Designing a nanobody against ribosome maturation factor RimM

The target is RimM from an unclassified Elusimicrobiota bacterium: MRLLKIGYVVKPHGIKGVLTVNLTLGNIAAQHAEPGRKIYLEKSSDLCGPFEIISIQHHKNYLLVSTKEINSIEQAEKFCGYSVGAEAKKLPKGLYWIEDLVGCEVLSEKNETLGTVRDVVNAGPNTLYSVMTPDNREFLVPAIKQFIKKIDIAGKKITINAIPGLVESE

The starting nanobody, numbered sequentially along its chain, is: QVQLVESGGGLVQAGGSLRLSCVVSGSIGRIVLLGWYRQAPGKQRELVAAINNVGILFYVDSVKGRFTISKDNAKKTVYLQMNSLKPEDTADYFCNLIQLRKSFEEVWGQGTQVTVSS

Structure prediction before any mutation:
């Protein structure tokens, strides 16, 4: 079972055991926290759960999470400072978690190292991989099937269909 | 504030060549990707070729070997050299850039029509 860390418990909300959870992975992480799904609370080597989500109130940078198992302010207070882990959704073929893509080595079709994925960004409707070269330059790769030939998450490698050109300064 | 102006389109017979130009003007931020897109009647706009800020070139398979993207930083111009043109290349061609200011911003040109006759 894979757990995605989506945030951490900051404080109780109210007296009925609702957790205030600050998000660390933004809106993508929030998609894993839905009624009926399970979360786990972890601090150091202490892993607690599962806790079944009953309801969620979404805010810009945090969630208010009600669970079946945590019903009092005293129970909620116990978990302040714990990391919140959600079971990773199984993605359709061709979709990837940003957490899995970041850190992958980017290779040309000739297996030449071009850099490492630093981030996945959007420019309007376009999804782009931000790649950091070994000499600390950042470049973008359009994340479309014609350019992204292979994604090997287990091997942490992404092969792109790229032709090296003349390097130009900004 | 940033403007992209395409030119060089027109009518050409199959097997011919055209060179598209796109002049970038105005208050330009940090350009990180320059590209050419095309849109045939009744179809979605699709990326054709792109060049990033470190000079890596990207081409879709249908134009690879026939089209060449390049840029001239001094003239603030990006080019698309289109050789061995086919009727299937008929489309409106659009210049596009992605720049970084506070966030990544996309800017489009008005387009130039390319028609390839049999």
């Amino acid at each position: 079972m894979r757990l995605l860390k989506i945030g951490y418990v900051v404080k109780p909300h109210g007296i009925k055991g609702v957790l205030t959870v600050n998000l660390t992975l933004g809106n993508i992480a929030a998609q894993h926290a839905e009624p009926g799904r399970k979360i786990y609370l972890e601090k150091s080597s202490d892993l607690c759960g599962p806790f079944e989500i009953i309801s969620i109130q979404h805010h810009k940078n945090y969630l208010l999470v009600s669970t079946k198992e945590i019903n009092s302010i005293e129970q909620a207070e116990k978990f302040c400072g714990y990391s919140v882990g959600a079971e990773a959704k199984k993605l359709p073929k061709g979709l990837y978690w940003i957490e899995d893509l970041v850190g992958c080595e980017v290779l040309s079709e000739k297996n030449e190292t071009l850099g490492t994925v630093r981030d996945v960004v959007n420019a309007g409707p376009n999804t782009l991989y931000s790649v950091m070269t070994p000499d600390n330059r950042e470049f973008l790769v359009p994340a479309i099937k014609q350019f992204i030939k292979k994604i090997d998450i287990a091997g942490k490698k992404i092969t792109i269909n790229a032709i090296p050109g003349l390097v130009e300064s900004e | 504030q940033v403007q992209l102006v395409e030119s060089g389109g027109g009518l050409v017979q199959a097997g011919g060549s055209l060179r598209l130009s796109c002049v970038v003007s105005g208050s330009i931020g940090r350009i990180v990707l320059l590209g050419w897109y095309r849109q045939a009647p009744g179809k979605q706009r699709e990326l054709v070729a792109a060049i990033n800020n470190v000079g890596i070139l990207f081409y879709v398979d249908s134009v690879k070997g026939r089209f060449t993207i390049s840029k001239d930083n001094a003239k603030k111009t990006v080019y698309l050299q289109m050789n061995s043109l086919k009727p299937e290349d008929t489309a409106d061609y659009f210049c596009n850039l992605i720049q970084l200011r506070k966030s990544f911003e996309e800017v489009w040109g008005q387009g130039t029509q390319v028609t390839v006759s049999s």

All structures and changes in binding described here are computed predictions, not measurements.

1. The first candidate makes two swaps in the binder, V54S and E106K. Val54 in CDR2 rests against target Arg137 and Phe139, and Glu106 in CDR3 hydrogen-bonds to target Asn126. The predicted outcome for binding is a decline, so the starting design remains the current lead. No reliable pose emerges, but serine may be too small and polar to cover Phe139.

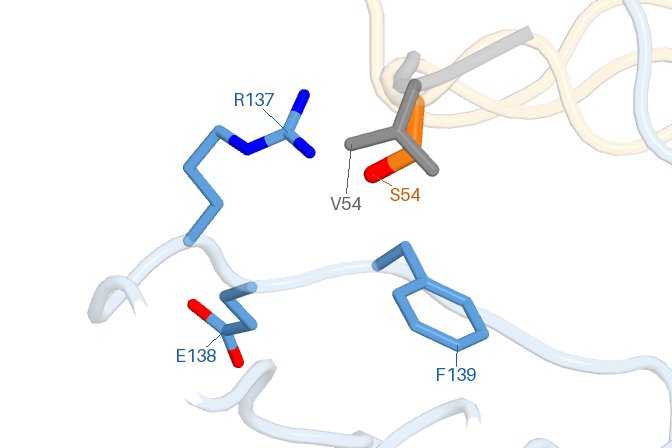
V54S overlaid on the lead's pose near target Arg137, Glu138 and Phe139, with the old side chain gray, the new one orange and target residues blue. Each close-up shows one of several predicted models, with close polar atoms joined by dashes; only those that persist from model to model count as bonds in the text.

2. Binder Asn52 touches target Phe139 and hydrogen-bonds to the Leu140 backbone, while Gly55 grazes target Gly165 and Leu166. As a result of N52A and G55A, predicted affinity decreases. The new contacts are uncertain, though alanine cannot make the side-chain hydrogen bond of Asn52, a plausible cost.

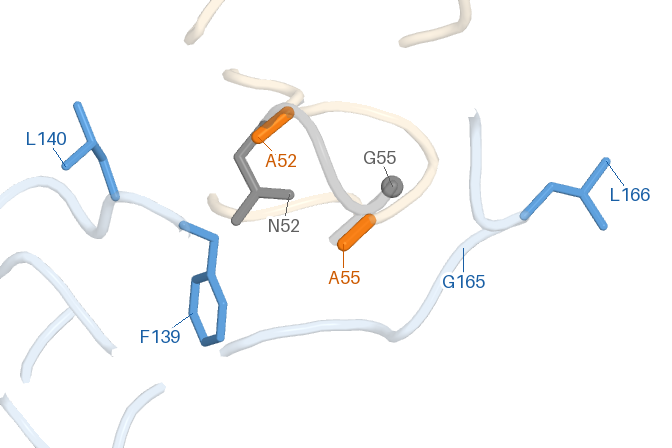
G55A and N52A overlaid on the lead's pose, with target Phe139, Leu140, Gly165 and Leu166.

3. L33R alters a CDR1 leucine lying loosely beside target Leu128, Leu140 and Pro142. N53D alters an asparagine that touches target Phe139 and hydrogen-bonds to the Glu138 backbone. Modelled binding strength seems lower than for the current lead. The geometry is unresolved, but arginine may suit that nonpolar patch poorly, and aspartate may repel Glu138.

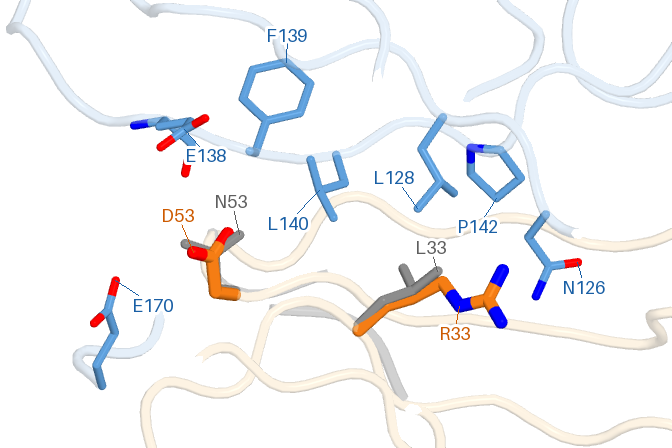
N53D and L33R overlaid on the lead's pose, near target Leu128, Glu138, Leu140 and Pro142.

4. Consider N53R with F58Q. Binder Asn53 bonds to the target's Glu138 backbone, and Phe58 lies against target Val141, Pro142 and Phe147. The prediction is probably looser binding than the current lead's. There is no dependable structure, but trading an aromatic ring for an amide likely sacrifices hydrophobic contact.

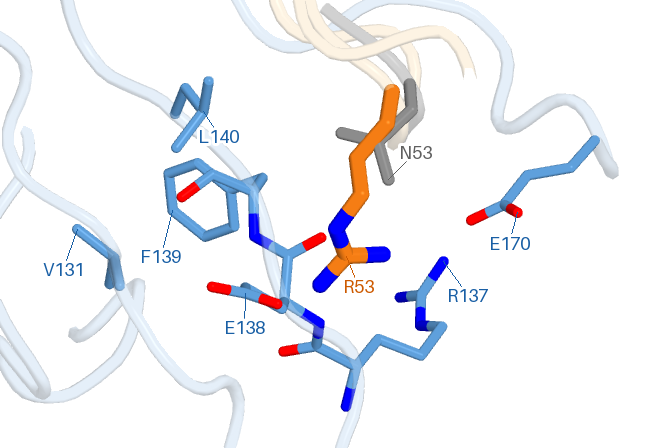
N53R overlaid on the lead's pose, near target Arg137, Glu138 and Phe139.

5. The binder receives V54L and F58E, changing the valine beside target Arg137 and Phe139 and the ring beside target Phe147. The computed outcome is a decline in binding. The candidate cannot be placed with confidence; burying a carboxylate among nonpolar side chains is a likely penalty.

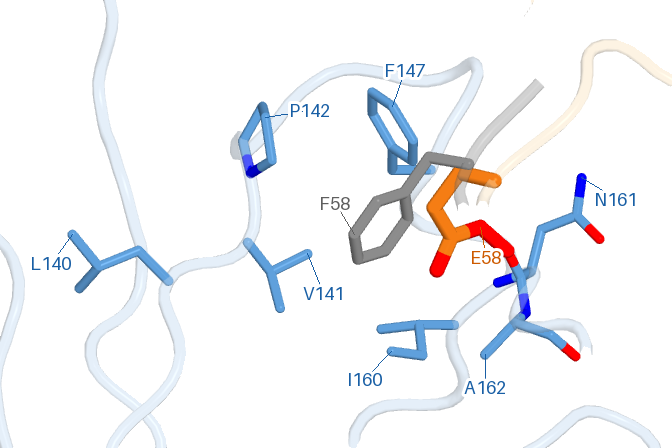
F58E with target Val141, Pro142, Phe147 and their neighbours.

6. Binder Arg30 only skims target Glu170, and Tyr59 leans on target Ile163. With R30Y and Y59K, expected affinity decreases. No trustworthy pose results, and these sparse original contacts do not explain the loss.

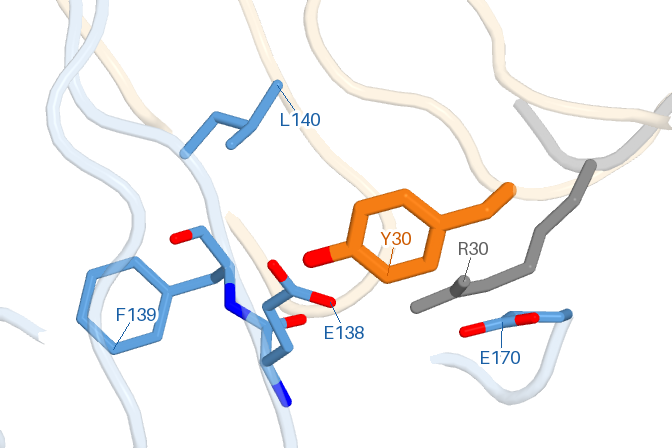
R30Y overlaid on the lead's pose, with target Glu138, Phe139, Leu140 and Glu170.

7. N52L and E106Y replace the binder's hydrogen-bond partners for the target's Leu140 backbone and Asn126, respectively. Predicted binding strength seems lower than for the current lead. The pose is uncertain, but leucine, like alanine earlier, lacks the amide of Asn52, which suggests that this group matters.

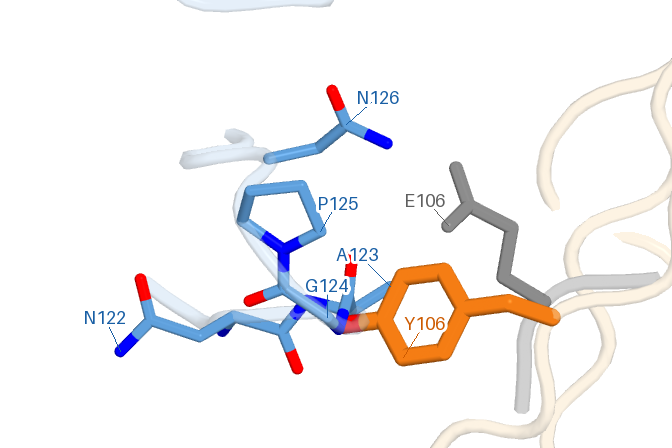
E106Y overlaid on the lead's pose, beside the target loop from Asn122 to Asn126.

8. Take L33D with E106Q. Binder Leu33 sits at the edge of target Leu128, Leu140 and Pro142, and Glu106 bonds to target Asn126. Binding is computed to be probably looser than the current lead's, with no settled pose. Glutamine can still hydrogen-bond, so suspicion falls more on a charge beside the nonpolar patch.

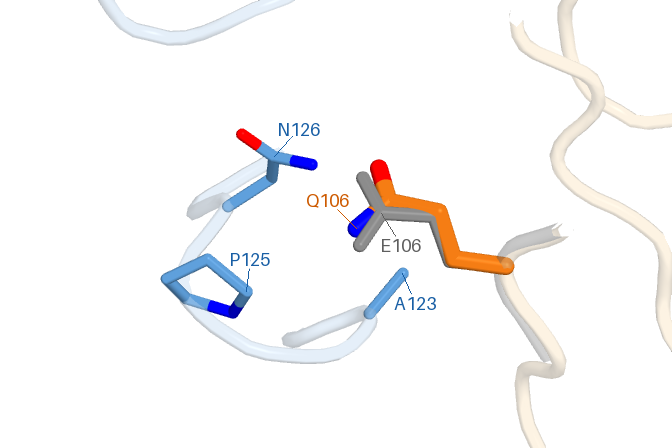
E106Q overlaid on the lead's pose, with target Ala123, Pro125 and Asn126.

9. The swaps are N53S and F104Y. Binder Asn53 meets target Glu138 and Phe139, while Phe104 in CDR3 covers target Val121 and Leu140. The predicted outcome is an improvement, and this candidate becomes the current lead. Ser53 keeps the bond to the Glu138 backbone. Tyr104 keeps the ring's contacts, reaches target Ala123 and hydrogen-bonds to Glu138, so its hydroxyl may contribute. Binder Tyr37 and Trp108 now meet target Pro125, while Glu106 loses its bond to target Asn126.

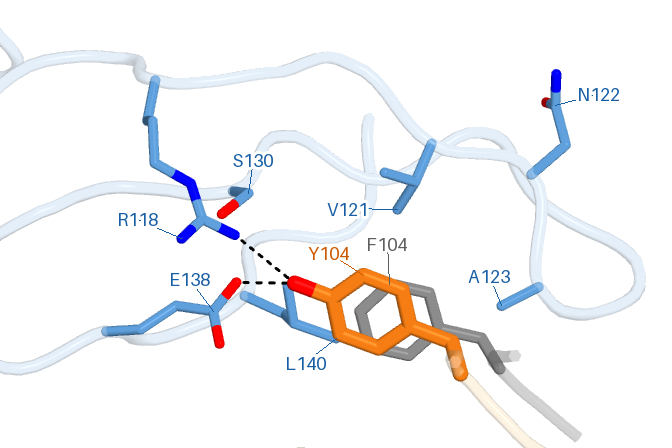
F104Y with target Val121, Ala123, Glu138 and Leu140.

10. In the new lead, Phe58 touches target Val141, Pro142, Phe147 and Ala162, and Tyr59 touches target Ile163. As a result of F58L and Y59A, modelled affinity decreases. No clear pose is available. Both replacements are nonpolar but smaller, so they may leave this surface poorly filled.

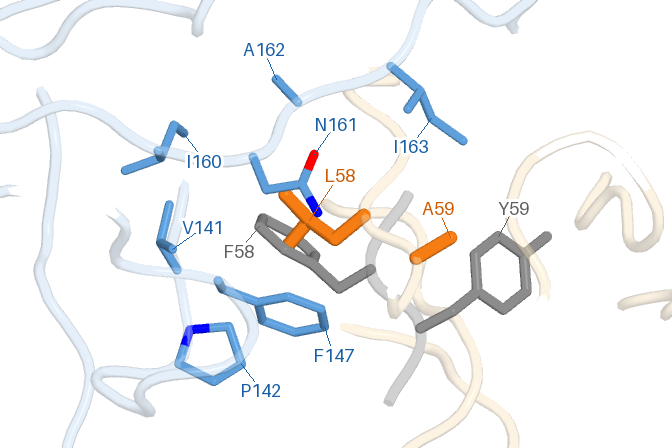
F58L and Y59A with target Val141, Pro142, Phe147, Ala162 and Ile163.

11. G55D replaces a glycine that brushes target Ile163 and Val167, and L57A trims a leucine whose backbone hydrogen-bonds to that of Ile163. Predicted binding strength seems far higher than for the current lead, and both swaps are carried forward. Ala57 retains that bond, while Asp55 adds a backbone bond to target Gly165 and rests on Val167. Binder Ile51 now touches Gly165, and framework Arg19 forms a salt bridge with target Glu168. Together the swaps may seat the target's C-terminal stretch more snugly along the nanobody.

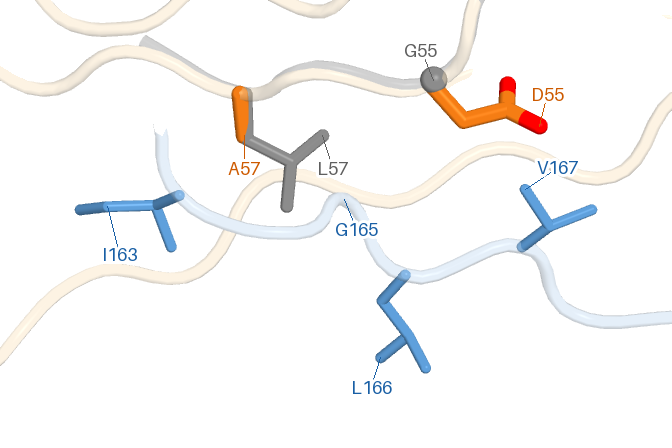
G55D and L57A with target Ile163, Gly165, Leu166 and Val167.

12. Consider V32M with I56L. Binder Val32 touches target Leu140, and Ile56 touches target Phe139 and Ala162. The prediction is probably tighter binding, and the candidate takes over as the current lead. Met32 spans target Glu138 and Leu140, and Leu56 keeps the same partners. Binder Leu33, Phe58 and Ile98 gain contact with target Pro142, Ala162 and Leu140, respectively. Better nonpolar fit seems to outweigh a lost salt bridge between binder Arg30 and target Glu138.

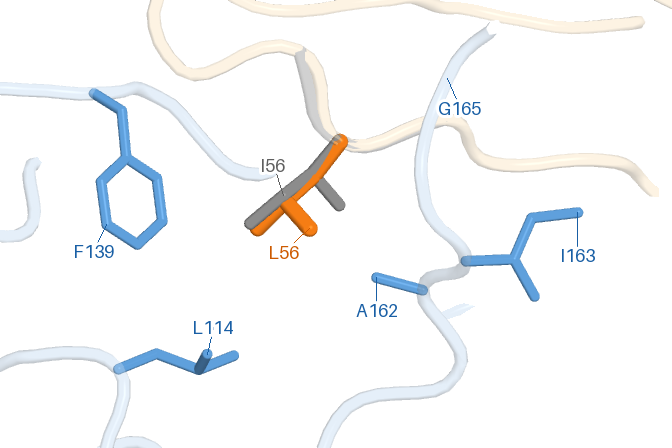
I56L with target Leu114, Phe139, Ala162, Ile163 and Gly165.

13. The binder receives F58H and Y59V. Phe58 currently nestles among target Val141, Pro142, Phe147, Ile160 and Ala162, with Tyr59 on target Ile163. The computed outcome is a decline in binding. His58 retains only Phe147 and Ala162, Val59 leaves Ile163, and binder Asn52 loses its bond to target Leu140. The smaller, more polar ring probably fills this hydrophobic site less well.

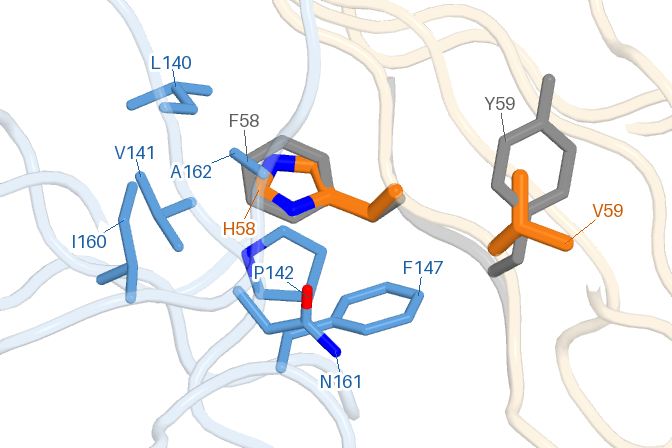
F58H and Y59V with target Val141, Pro142, Phe147, Ile160 and Ala162.

14. Binder Val54 touches target Phe139, while Asp55 bonds to target Gly165 and touches Val167. With V54L and D55E, predicted affinity holds, and the lead is unchanged. Leu54 adds target Thr133, and Glu55 reproduces the aspartate's contacts. The bond at 55 uses the backbone, which may explain why a longer side chain is tolerated.

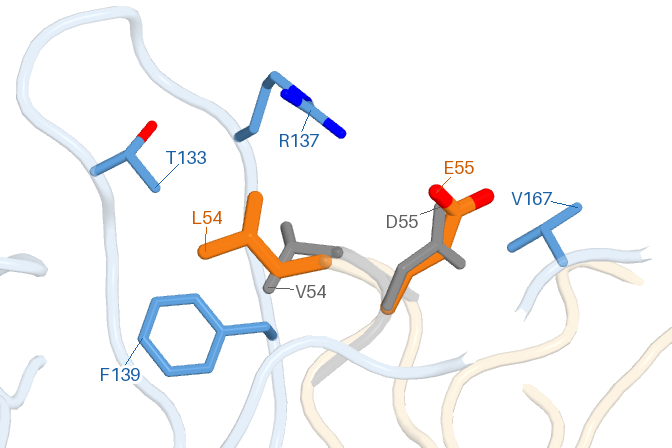
D55E and V54L with target Thr133, Arg137, Phe139 and Val167.

15. A57D and F58Y alter the backbone partner of target Ile163 and the ring in the hydrophobic site. Modelled binding strength seems lower than for the current lead. Asp57 keeps its bond and touches target Gly165, which binder Ile51 releases. Tyr58 loses target Ile160 and hydrogen-bonds to the Leu140 backbone, while binder Asn52 stops doing so. The new contacts may simply displace better ones.

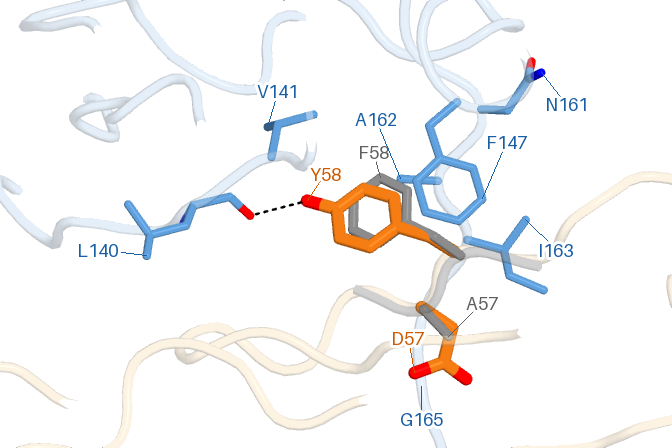
F58Y and A57D with target Leu140, Phe147, Ile163 and Gly165.

16. Take Y59L with E106L. Binder Tyr59 touches target Ile163, and Glu106 now lies against target Gly124. Predicted binding is probably indistinguishable from that of the current lead, which stays. Leu59 keeps Ile163 and Leu106 adds target Pro125, but binder Leu33 loses target Pro142, and Ile98 loses target Leu128 and Leu140. Gains and losses may cancel.

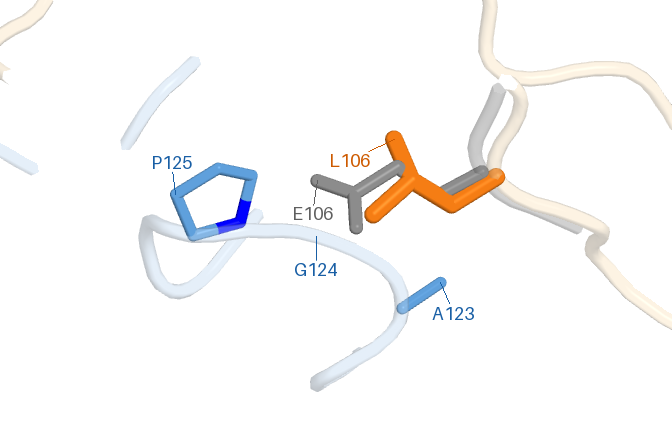
E106L with target Ala123, Gly124 and Pro125.

17. The swaps are L33A and L56H. Binder Leu33 rests on target Pro142, and Leu56 on target Phe139 and Ala162. The predicted outcome is a large decline in binding, without a credible pose. Shortening one leucine and making the other polar probably undermines two hydrophobic contacts at once, though their shares cannot be separated.

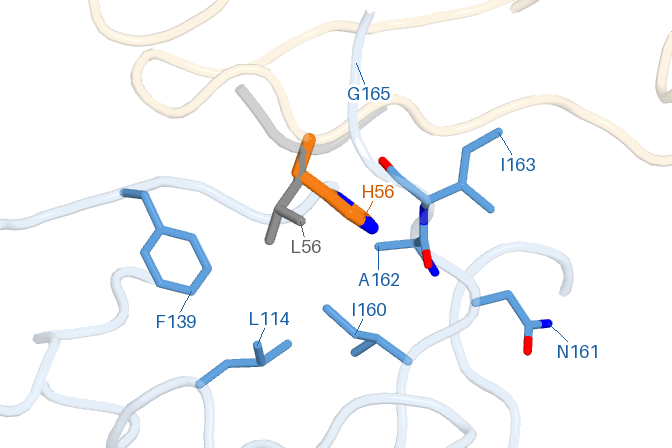
L56H overlaid on the lead's pose, near target Leu114, Phe139 and Ala162.

18. Binder Ser53 hydrogen-bonds to the target's Glu138 backbone, and Tyr59 touches target Ile163. As a result of S53V and Y59P, expected affinity holds, and neither swap is kept. Val53 trades the hydrogen bond for contact with target Phe139, and Pro59 still meets Ile163, now joined by binder Ala57. This packing may offset the missing bond and the contacts that other binder residues lose with target Pro142 and Phe139.

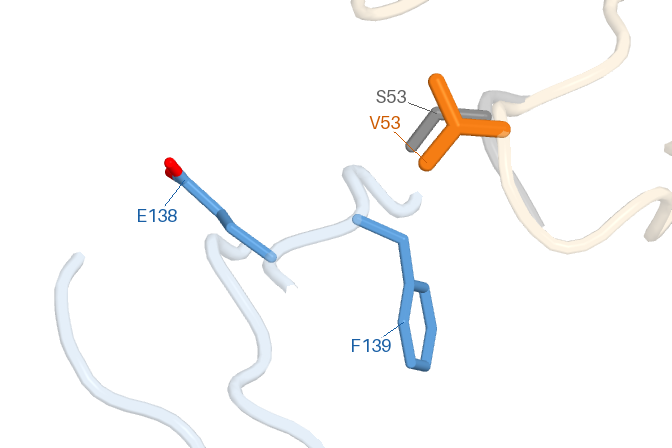
S53V with target Glu138 and Phe139.

The best design overall is candidate 12, which carries V32M, N53S, G55D, I56L, L57A and F104Y. It is predicted to bind far better than the start, through a confidently modelled interface. Its sequence is: QVQLVESGGGLVQAGGSLRLSCVVSGSIGRIMLLGWYRQAPGKQRELVAAINSVDLAFYVDSVKGRFTISKDNAKKTVYLQMNSLKPEDTADYFCNLIQLRKSYEEVWGQGTQVTVSS

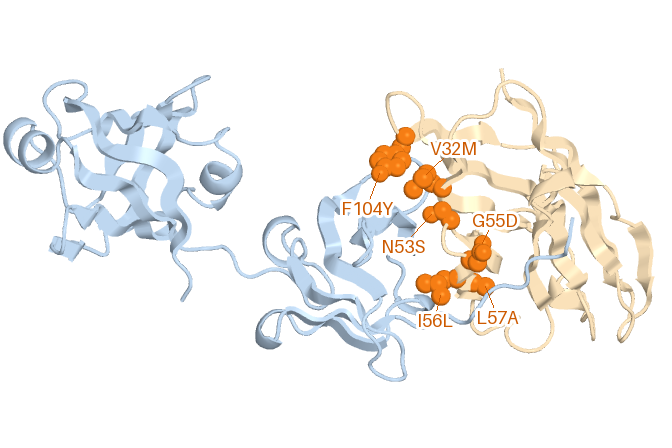
The final complex, with the target pale blue, the binder pale orange and side chains that differ from the start as orange spheres.

Against RimM, the predictions favor a binder with a hydrophobic CDR2 core. Position 58 does best as phenylalanine, set among target Val141, Pro142, Phe147, Ile160 and Ala162. Leucine at 56 and valine or leucine at 54 cover target Phe139, while asparagine at 52 bonds to the target's Leu140 backbone. Asp55 paired with a small Ala57 supports backbone bonding to target Gly165 and Ile163. Outside CDR2, the favored residues are Met32 and Tyr104 over target Glu138 and Leu140, and Leu33 against target Pro142.

Binder positions 53, 59 and 106 appear more forgiving: serine or valine serves at 53, tyrosine, leucine or proline at 59, and glutamate or leucine at 106. The predictions disfavor replacing Phe58 or Asn52, putting a charge or alanine at 33, and placing polar side chains at 54 or 56. Because every candidate changes two residues, each of these single-position preferences remains an inference.